# A nanobody against a molybdopterin synthase sulfur carrier subunit

A glutamate stood out on one helix of our target, a negative charge beside a glycine and within a turn of a leucine and an alanine. The target was the molybdopterin synthase sulfur carrier subunit from an unclassified Chloroflexota bacterium, and the binder was a nanobody. Every structure and every effect on binding here was computed, and none was tested by experiment.

The target sequence: MSSKVTVKLFASFREIIGNGNLEFPLPENGSLTAGELLAQLVQKYTALGGPARTCRIMINRQYASSNSPLSPGDEVAFIPPVGGGSD

The starting nanobody: QVQLVESGGGLVQAGGSLRLSCAVSGRTDRIFYMGWFRQAPGKEREFVATILVLFGTTLYADSVKGRFTISRDTAKNMVFLQMNSLKIEDTALYYCAVLTGLRYPPKTSVAAYSYWGQGTQVTVSS

Predicted starting complex, target first:
């Protein structure tokens, strides 16, 4: 019935939320972008605010942006930058 | 709660520019979008532009795309609308608004926005 996406959580996101993934419902009569989903997570888990500003967004293992729309069944990953590398 | 105060409206010649400001105060940590709407005489309030607070991502109505720019100053809790190449049809009362809930109405809908300013008048003359 309800549409949803799977959110994959890594590094500080996983540590703060306490889980490696979660299901996030999509609105039935509207759309949701990756950035909007992340903004709702930050509202619930305020410690995500810093990492969220610099994280990489992936949808179905392809690079995406905060404006990227989400579809039912999508796999969304928020990947914060990790130390020990160059950009 | 959230309080919004618009400023910067006025009379401007067609082809000219104007910059609107909106000071946002109160409980600002729950704001997802800050936007501008406008209402011409005899018309319903319509979407102009909005910005997603977390990423600074912008969205514009087709009628203003390429001419108007929404921006914000996070340090001062302000949102701006730079209006260039103004046309007579841009004449309207311009409202600043904030969206605090993402459940159902689209971010381009008046119904999605919880708090509103009182508006600032923009009048474009030929």
């Amino acid at each position: 019935m309800s549409s949803k996406v799977t959110v994959k959580l890594f590094a500080s996101f996983r540590e703060i939320i306490g889980n490696g993934n979660l299901e996030f419902p999509l609105p039935e009569n509207g759309s949701l972008t990756a950035g909007e989903l992340l903004a709702q997570l930050v509202q619930k888990y305020t410690a995500l605010g810093g990492p969220a500003r610099t994280c990489r967004i992936m949808i179905n293992r392809q690079y995406a942006s905060s404006n990227s729309p989400l579809s039912p069944g999508d796999e969304v990953a928020f990947i914060p930058p990790v130390g020990g590398g160059s950009d | 709660q959230v309080q919004l105060v618009e400023s910067g409206g006025g009379l401007v010649q067609a082809g000219g520019s104007l910059r609107l400001s909106c000071a946002v105060s109160g409980r600002t940590d729950r704001i997802f979008y800050m936007g501008w709407f406008r209402q011409a005489p005899g018309k319903e309030r319509e979407f102009v532009a909005t910005i997603l607070v977390l990423f600074g991502t912008t969205l514009y109505a087709d009628s203003v795309k390429g001419r108007f720019t929404i921006s914000r100053d996070t340090a001062k809790n302000m949102v701006f609308l730079q209006m260039n190449s103004l046309k007579i049809e841009d004449t309207a009362l311009y409202y600043c608004a904030v969206l605090t809930g993402l459940r159902y109405p689209p971010k381009t809908s008046v119904a999605a926005y919880s708090y509103w300013g009182q508006g600032t008048q923009v009048t474009v003359s030929s």

Residues were numbered sequentially along each chain, without an antibody scheme. In the starting model, that glutamate, Glu36, met the binder's Tyr33 from CDR1 and its Leu102 and Lys107 from CDR3. Binder Phe32 lay farther along the same target helix, while CDR2 stretched from the helix to the target loop carrying Ser66 and Asn67. Each candidate was built on the current lead, the best design up to that point, and compared with it.

## Around Glu36 and the Ser66 loop

The first candidate carried K107H in CDR3, and predicted binding was reduced. Binder Lys107 had formed a salt bridge with target Glu36, and with histidine the nanobody could not be placed reliably. Histidine is shorter and mostly uncharged at neutral pH, so it probably could not replace that pairing.

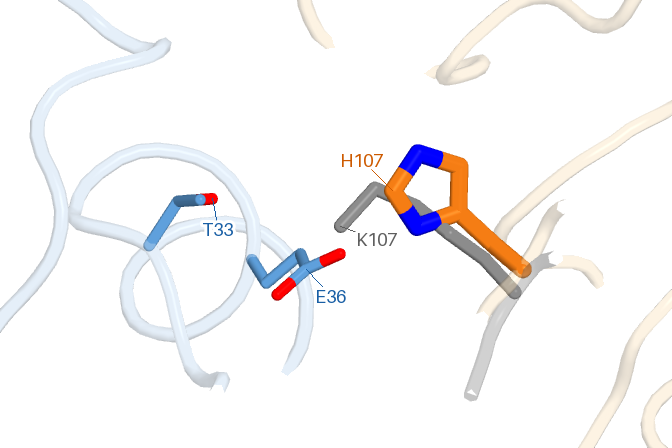
K107H is shown by target Thr33 and Glu36, with the old side chain gray, the new one orange and target residues blue. Only one of the repeated predictions is pictured each time, with dashes for its possible hydrogen bonds; the text follows the consensus of the predictions, so the two can differ.

The swap F55G, in CDR2, was predicted to impair binding. The phenylalanine had rested against target Gly35, Leu38, Ile57 and Ser66, and the glycine version gave no dependable complex. Removing the ring likely left that largely nonpolar patch uncovered.

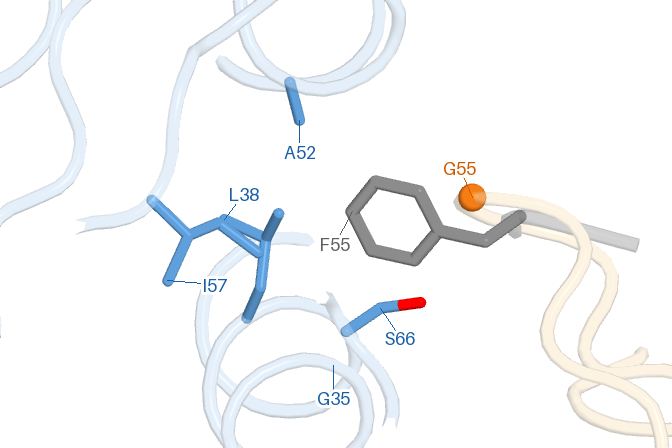
F55G appears among target Gly35, Leu38, Ala52, Ile57 and Ser66.

Next, T57H, T58L and R103Y together reduced predicted binding. Binder Thr57 had hydrogen-bonded to target Ser66 and leaned on Asn67, which Thr58 only grazed, while Arg103 in CDR3 had no lasting partner. The new arrangement was uncertain, and no single swap could be blamed. The starting design remained the current lead.

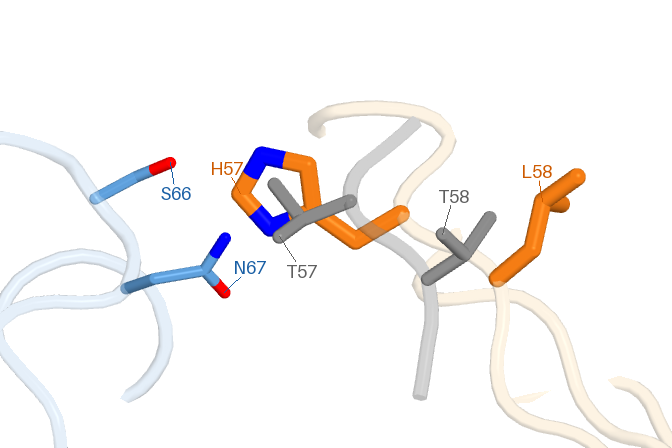
T57H and T58L are drawn beside target Ser66 and Asn67.

## CDR1 and the base of CDR3

With F32L in CDR1, predicted binding was improved. Phenylalanine had lain against target Ala39, Gln40 and Gln43, and leucine kept Ala39 and Gln40. Elsewhere, binder Thr57 lost its packing against Asn67, as did Leu102 against Gln40. The smaller side chain may have fitted the helix more comfortably, though the contacts alone did not explain the gain. This candidate became the current lead.

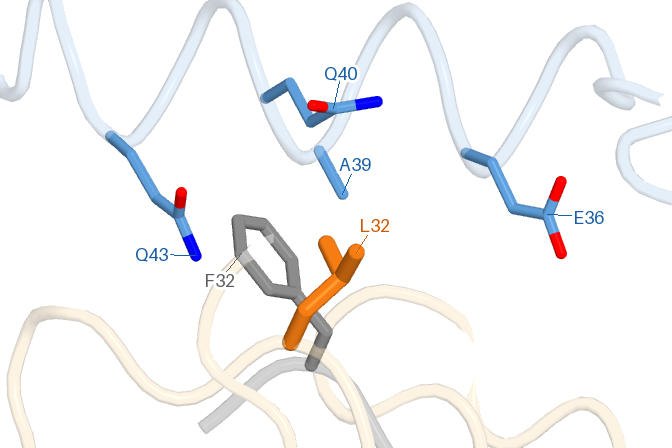
F32L is shown facing target Glu36, Ala39, Gln40 and Gln43.

At the base of CDR3, L99I was predicted to impair binding. Binder Leu99 had no persistent contact with the target, yet the isoleucine version found no trustworthy placement. Branching closer to the backbone might have disturbed the support of the loop.

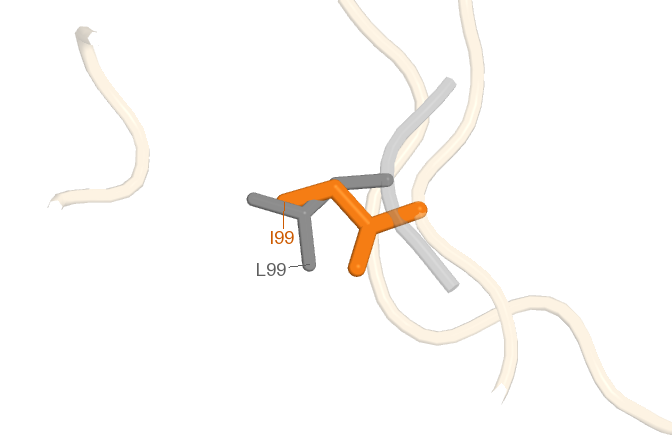
L99I is shown with no target residue near enough to draw.

Back in CDR1, R30I improved predicted binding and was carried forward. Both arginine and isoleucine hydrogen-bonded to target Gln43 through the backbone, an interaction that needs no particular side chain. The gains appeared elsewhere: binder Leu54 reached target Arg53, and Thr100 added a backbone hydrogen bond to Gln43. That suggested an indirect effect on how the loops settled.

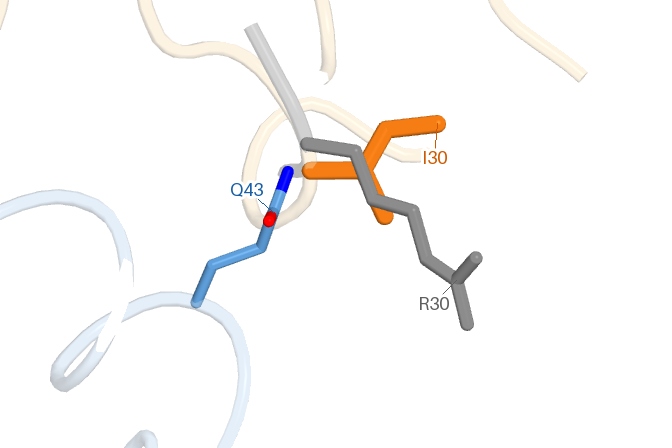
R30I is drawn with target Gln43.

Next door, D29G reduced predicted binding sharply. Binder Asp29 had merely brushed target Gln43 and Thr46, too little to explain such a loss. The candidate had no convincing bound arrangement, perhaps because glycine gave CDR1 too much freedom.

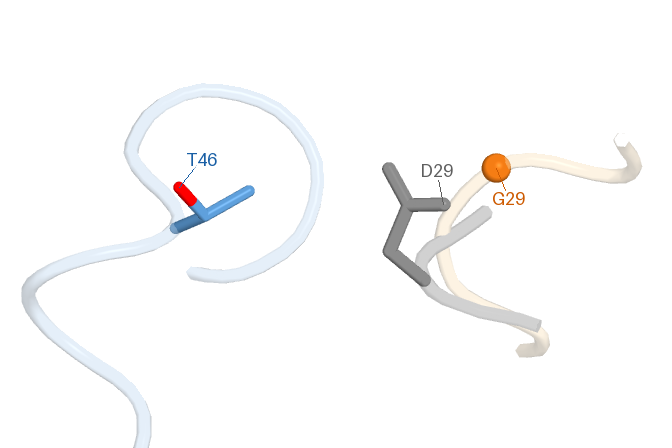
D29G appears near target Thr46.

## CDR2, from the helices to the loop

The candidate with L54I was predicted to impair binding severely. Binder Leu54 had nestled among target Leu38, Ala39, Ala52 and Arg53, and with isoleucine no reliable complex emerged. Since these side chains share a size and a greasy character, the likely problem was shape.

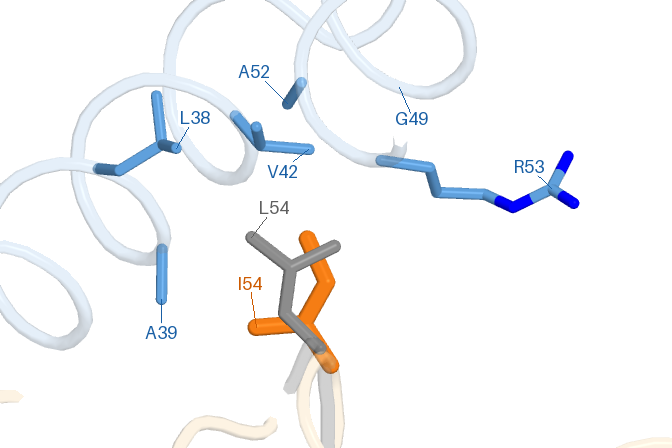
L54I is shown among target Leu38, Ala39, Val42, Gly49, Ala52 and Arg53.

For L52H, predicted binding was greatly reduced. Binder Leu52 had covered target Gly35 and Glu36, and the histidine version could not be positioned with confidence. A glycine leaves the helix surface open to close packing, and a rigid, polar ring plausibly suited that spot less well.

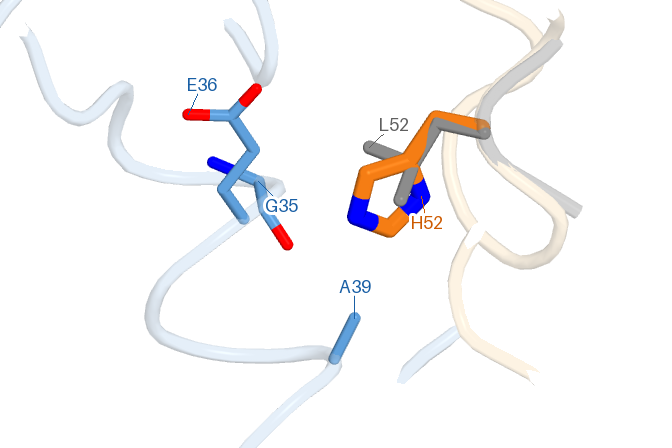
L52H is laid onto the earlier design's pose, beside target Gly35, Glu36 and Ala39.

Then came T57D, which was predicted to improve binding. In the current lead, binder Thr57 had been hydrogen-bonding to target Asn67. Aspartate bonded to Ser66 and sat against both residues. A carboxylate is a good acceptor for a serine hydroxyl, which may account for the gain, and Asp57 joined the current lead.

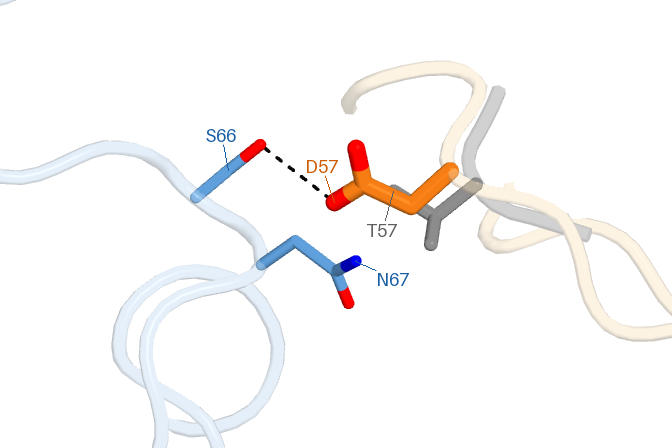
T57D is drawn next to target Ser66 and Asn67.

## Around Gln40 and Gln43

The CDR1 swap L32Y brought a large reduction in predicted binding. Binder Leu32 by now touched target Gln43 as well as Ala39 and Gln40, and tyrosine touched the same residues. However, the backbone hydrogen bonds from binder Ile30 and Thr100 to Gln43 disappeared. The bulkier ring may have propped the loops away from the helix, in keeping with the earlier preference for leucine over phenylalanine.

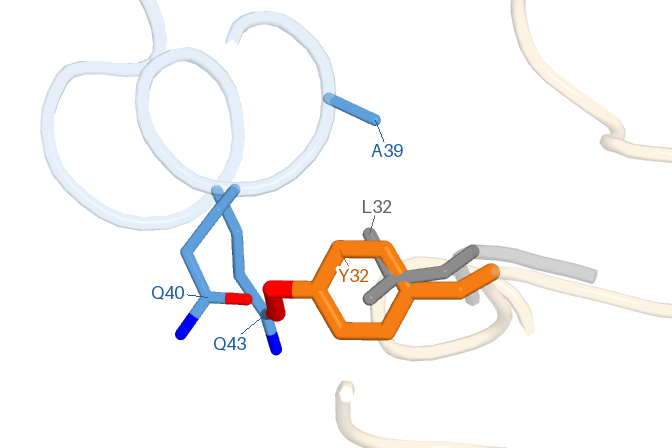
L32Y is shown against target Ala39, Gln40 and Gln43.

A candidate combining L99I, Y104F and P106R in CDR3 was predicted to impair binding greatly. None of the original residues had a stable target contact, and among the replacements only Phe104 skimmed target Gln40. Meanwhile, binder Thr100 lost its bond to Gln43, and Leu102 came off Glu36. The loop had apparently shifted. L99I had been unfavorable alone, but its share here could not be separated.

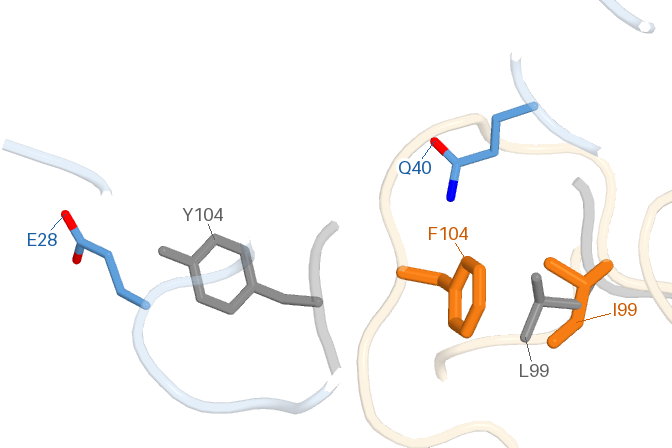
Y104F and L99I appear with target Glu28 and Gln40.

With L32V, predicted binding was reduced. Where the binder's leucine had pressed against target Ala39, Gln40 and Gln43, valine scarcely reached Ala39 and Gln43. Valine thus seemed too short for this position, and the aromatic rings too bulky.

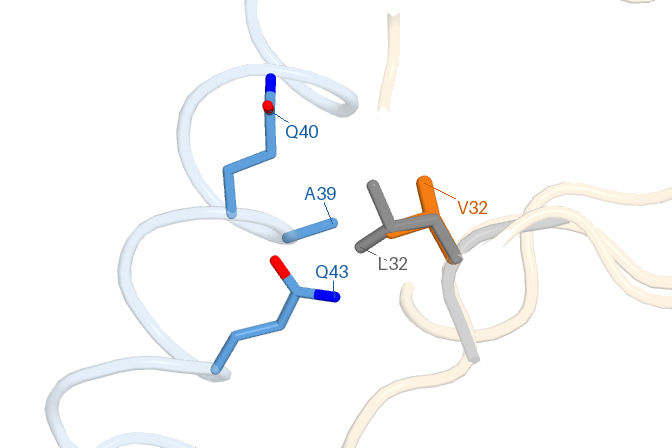
L32V is drawn opposite target Ala39, Gln40 and Gln43.

In CDR3, L102Y strongly reduced predicted binding. Leucine had lain across target Glu36 and Gln40. Tyrosine kept Gln40 but left Glu36, reaching the target's Pro27 and Leu32 and hydrogen-bonding to the backbone of its Ser31. Binder Tyr104 also met Pro27, while the binder's own Leu32 lost Gln43. The new contacts may have come at the expense of the fit along the helix.

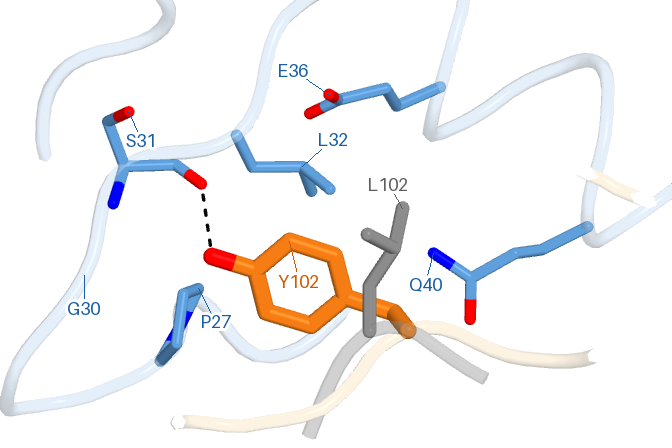
L102Y is shown with target Pro27, Ser31, Leu32, Glu36 and Gln40.

## The Ala39 patch and the interface rim

The CDR2 swap L54M was predicted to impair binding. Leucine had contacted target Leu38, Ala39 and Ala52, whereas methionine met Ala39 and Val42. The longer, more flexible chain evidently lay in a different place, and being hydrophobic did not seem to be enough.

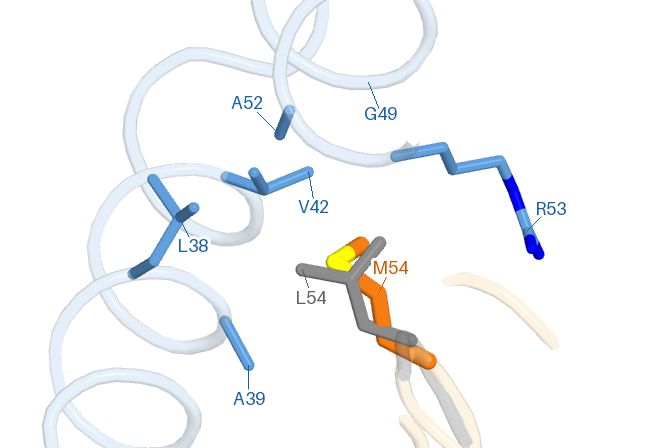
L54M appears among target Leu38, Ala39, Val42, Gly49, Ala52 and Arg53.

Together, D29S, G101N and V110P improved predicted binding, and all three passed into the current lead. In this comparison binder Asp29 grazed target Gln43, and serine grazed both Gln43 and Thr46. CDR3 positions 101 and 110 had no regular target contact before or after. Replacing a glycine and adding a proline can each stiffen a loop, but the contacts left the gain unexplained, and no swap could be credited alone.

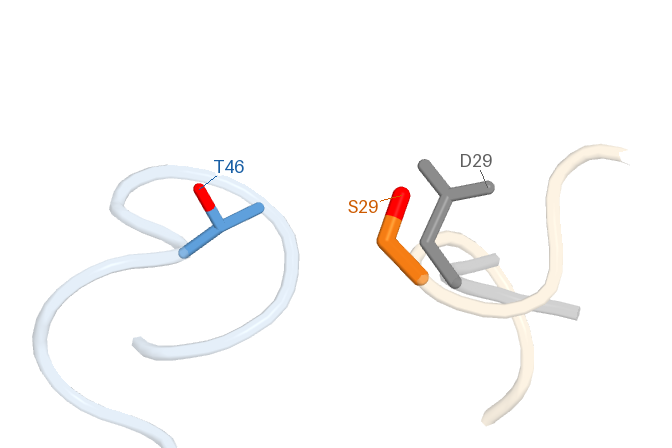
D29S is drawn near target Thr46.

The combination of S29A, L52F and L54D reduced predicted binding steeply. Binder Ser29 had lightly touched target Gln43 and Thr46, Leu52 had covered Gly35 and Glu36, and Leu54 had fitted against Leu38, Ala39, Ala52 and Arg53. Afterward there was no credible placement to inspect. A charged aspartate on a mostly nonpolar patch was a reasonable suspect, although the other swaps could have contributed.

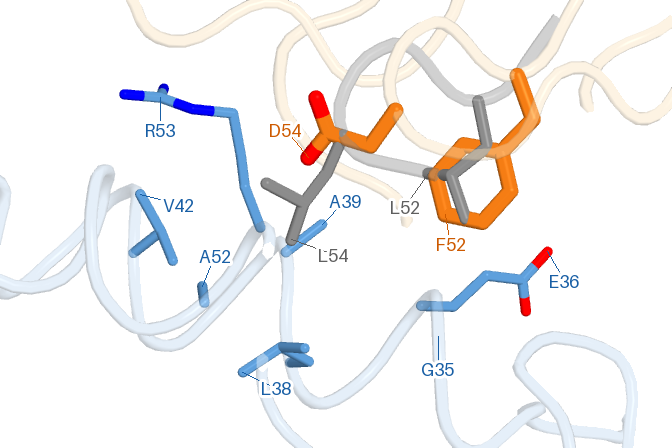
L54D and L52F are shown by target Gly35, Glu36, Leu38, Ala39, Ala52 and Arg53.

On its own, L54R was predicted to impair binding. Arginine gave up leucine's contacts with target Leu38, Ala39, Ala52 and Arg53, lying against Val42 and hydrogen-bonding to the backbone of Gly49. Binder Phe55 also lost target Ile57. The new polar bond apparently did not repay the lost packing.

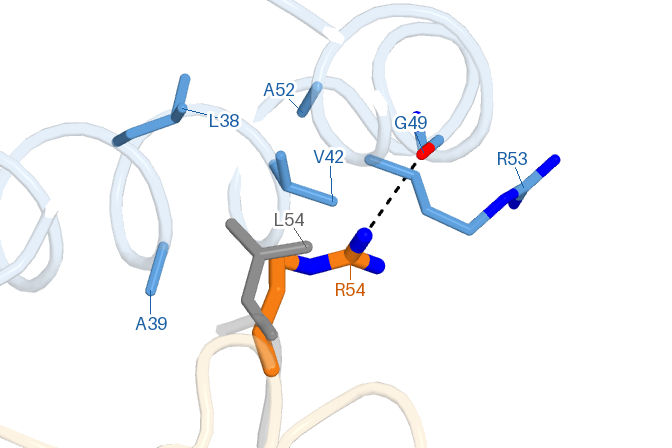
L54R is drawn among target Leu38, Ala39, Val42, Gly49, Ala52 and Arg53.

## The whole interface

The best design overall carried D29S, R30I, F32L, T57D, G101N and V110P. Its predicted binding was greatly improved over the start, and its interface was modeled with confidence.

The final sequence: QVQLVESGGGLVQAGGSLRLSCAVSGRTSIILYMGWFRQAPGKEREFVATILVLFGDTLYADSVKGRFTISRDTAKNMVFLQMNSLKIEDTALYYCAVLTNLRYPPKTSPAAYSYWGQGTQVTVSS

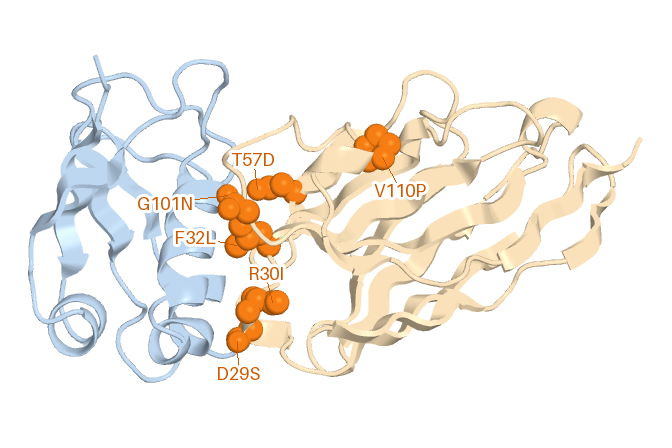
The whole final complex shows the target in pale blue and the binder in pale orange, with side chains that differ from the start as orange spheres.

So what did this target want from a binder? Around target Glu36, the predictions favored a lysine at binder position 107 for the salt bridge and a leucine at 102 for packing, alongside a hydrogen bond from Tyr33, which was never varied. On the neighboring nonpolar surface they favored binder Leu52, Leu54 and Phe55, with leucine preferred to every alternative tried at 54. Against target Ala39, Gln40 and Gln43, they favored a medium-sized leucine at binder position 32, with Ile30 and Thr100 placed to make backbone hydrogen bonds to Gln43. At the polar edge, they favored an aspartate at binder position 57 facing target Ser66.

The predictions argued against histidine at binder positions 52 and 107, aromatic rings or valine at 32, tyrosine at 102, isoleucine at 99, glycine at 29 or 55, and charge or altered branching at 54. Positions with little or no target contact still mattered, and the favored designs kept a close fit along the Glu36 helix.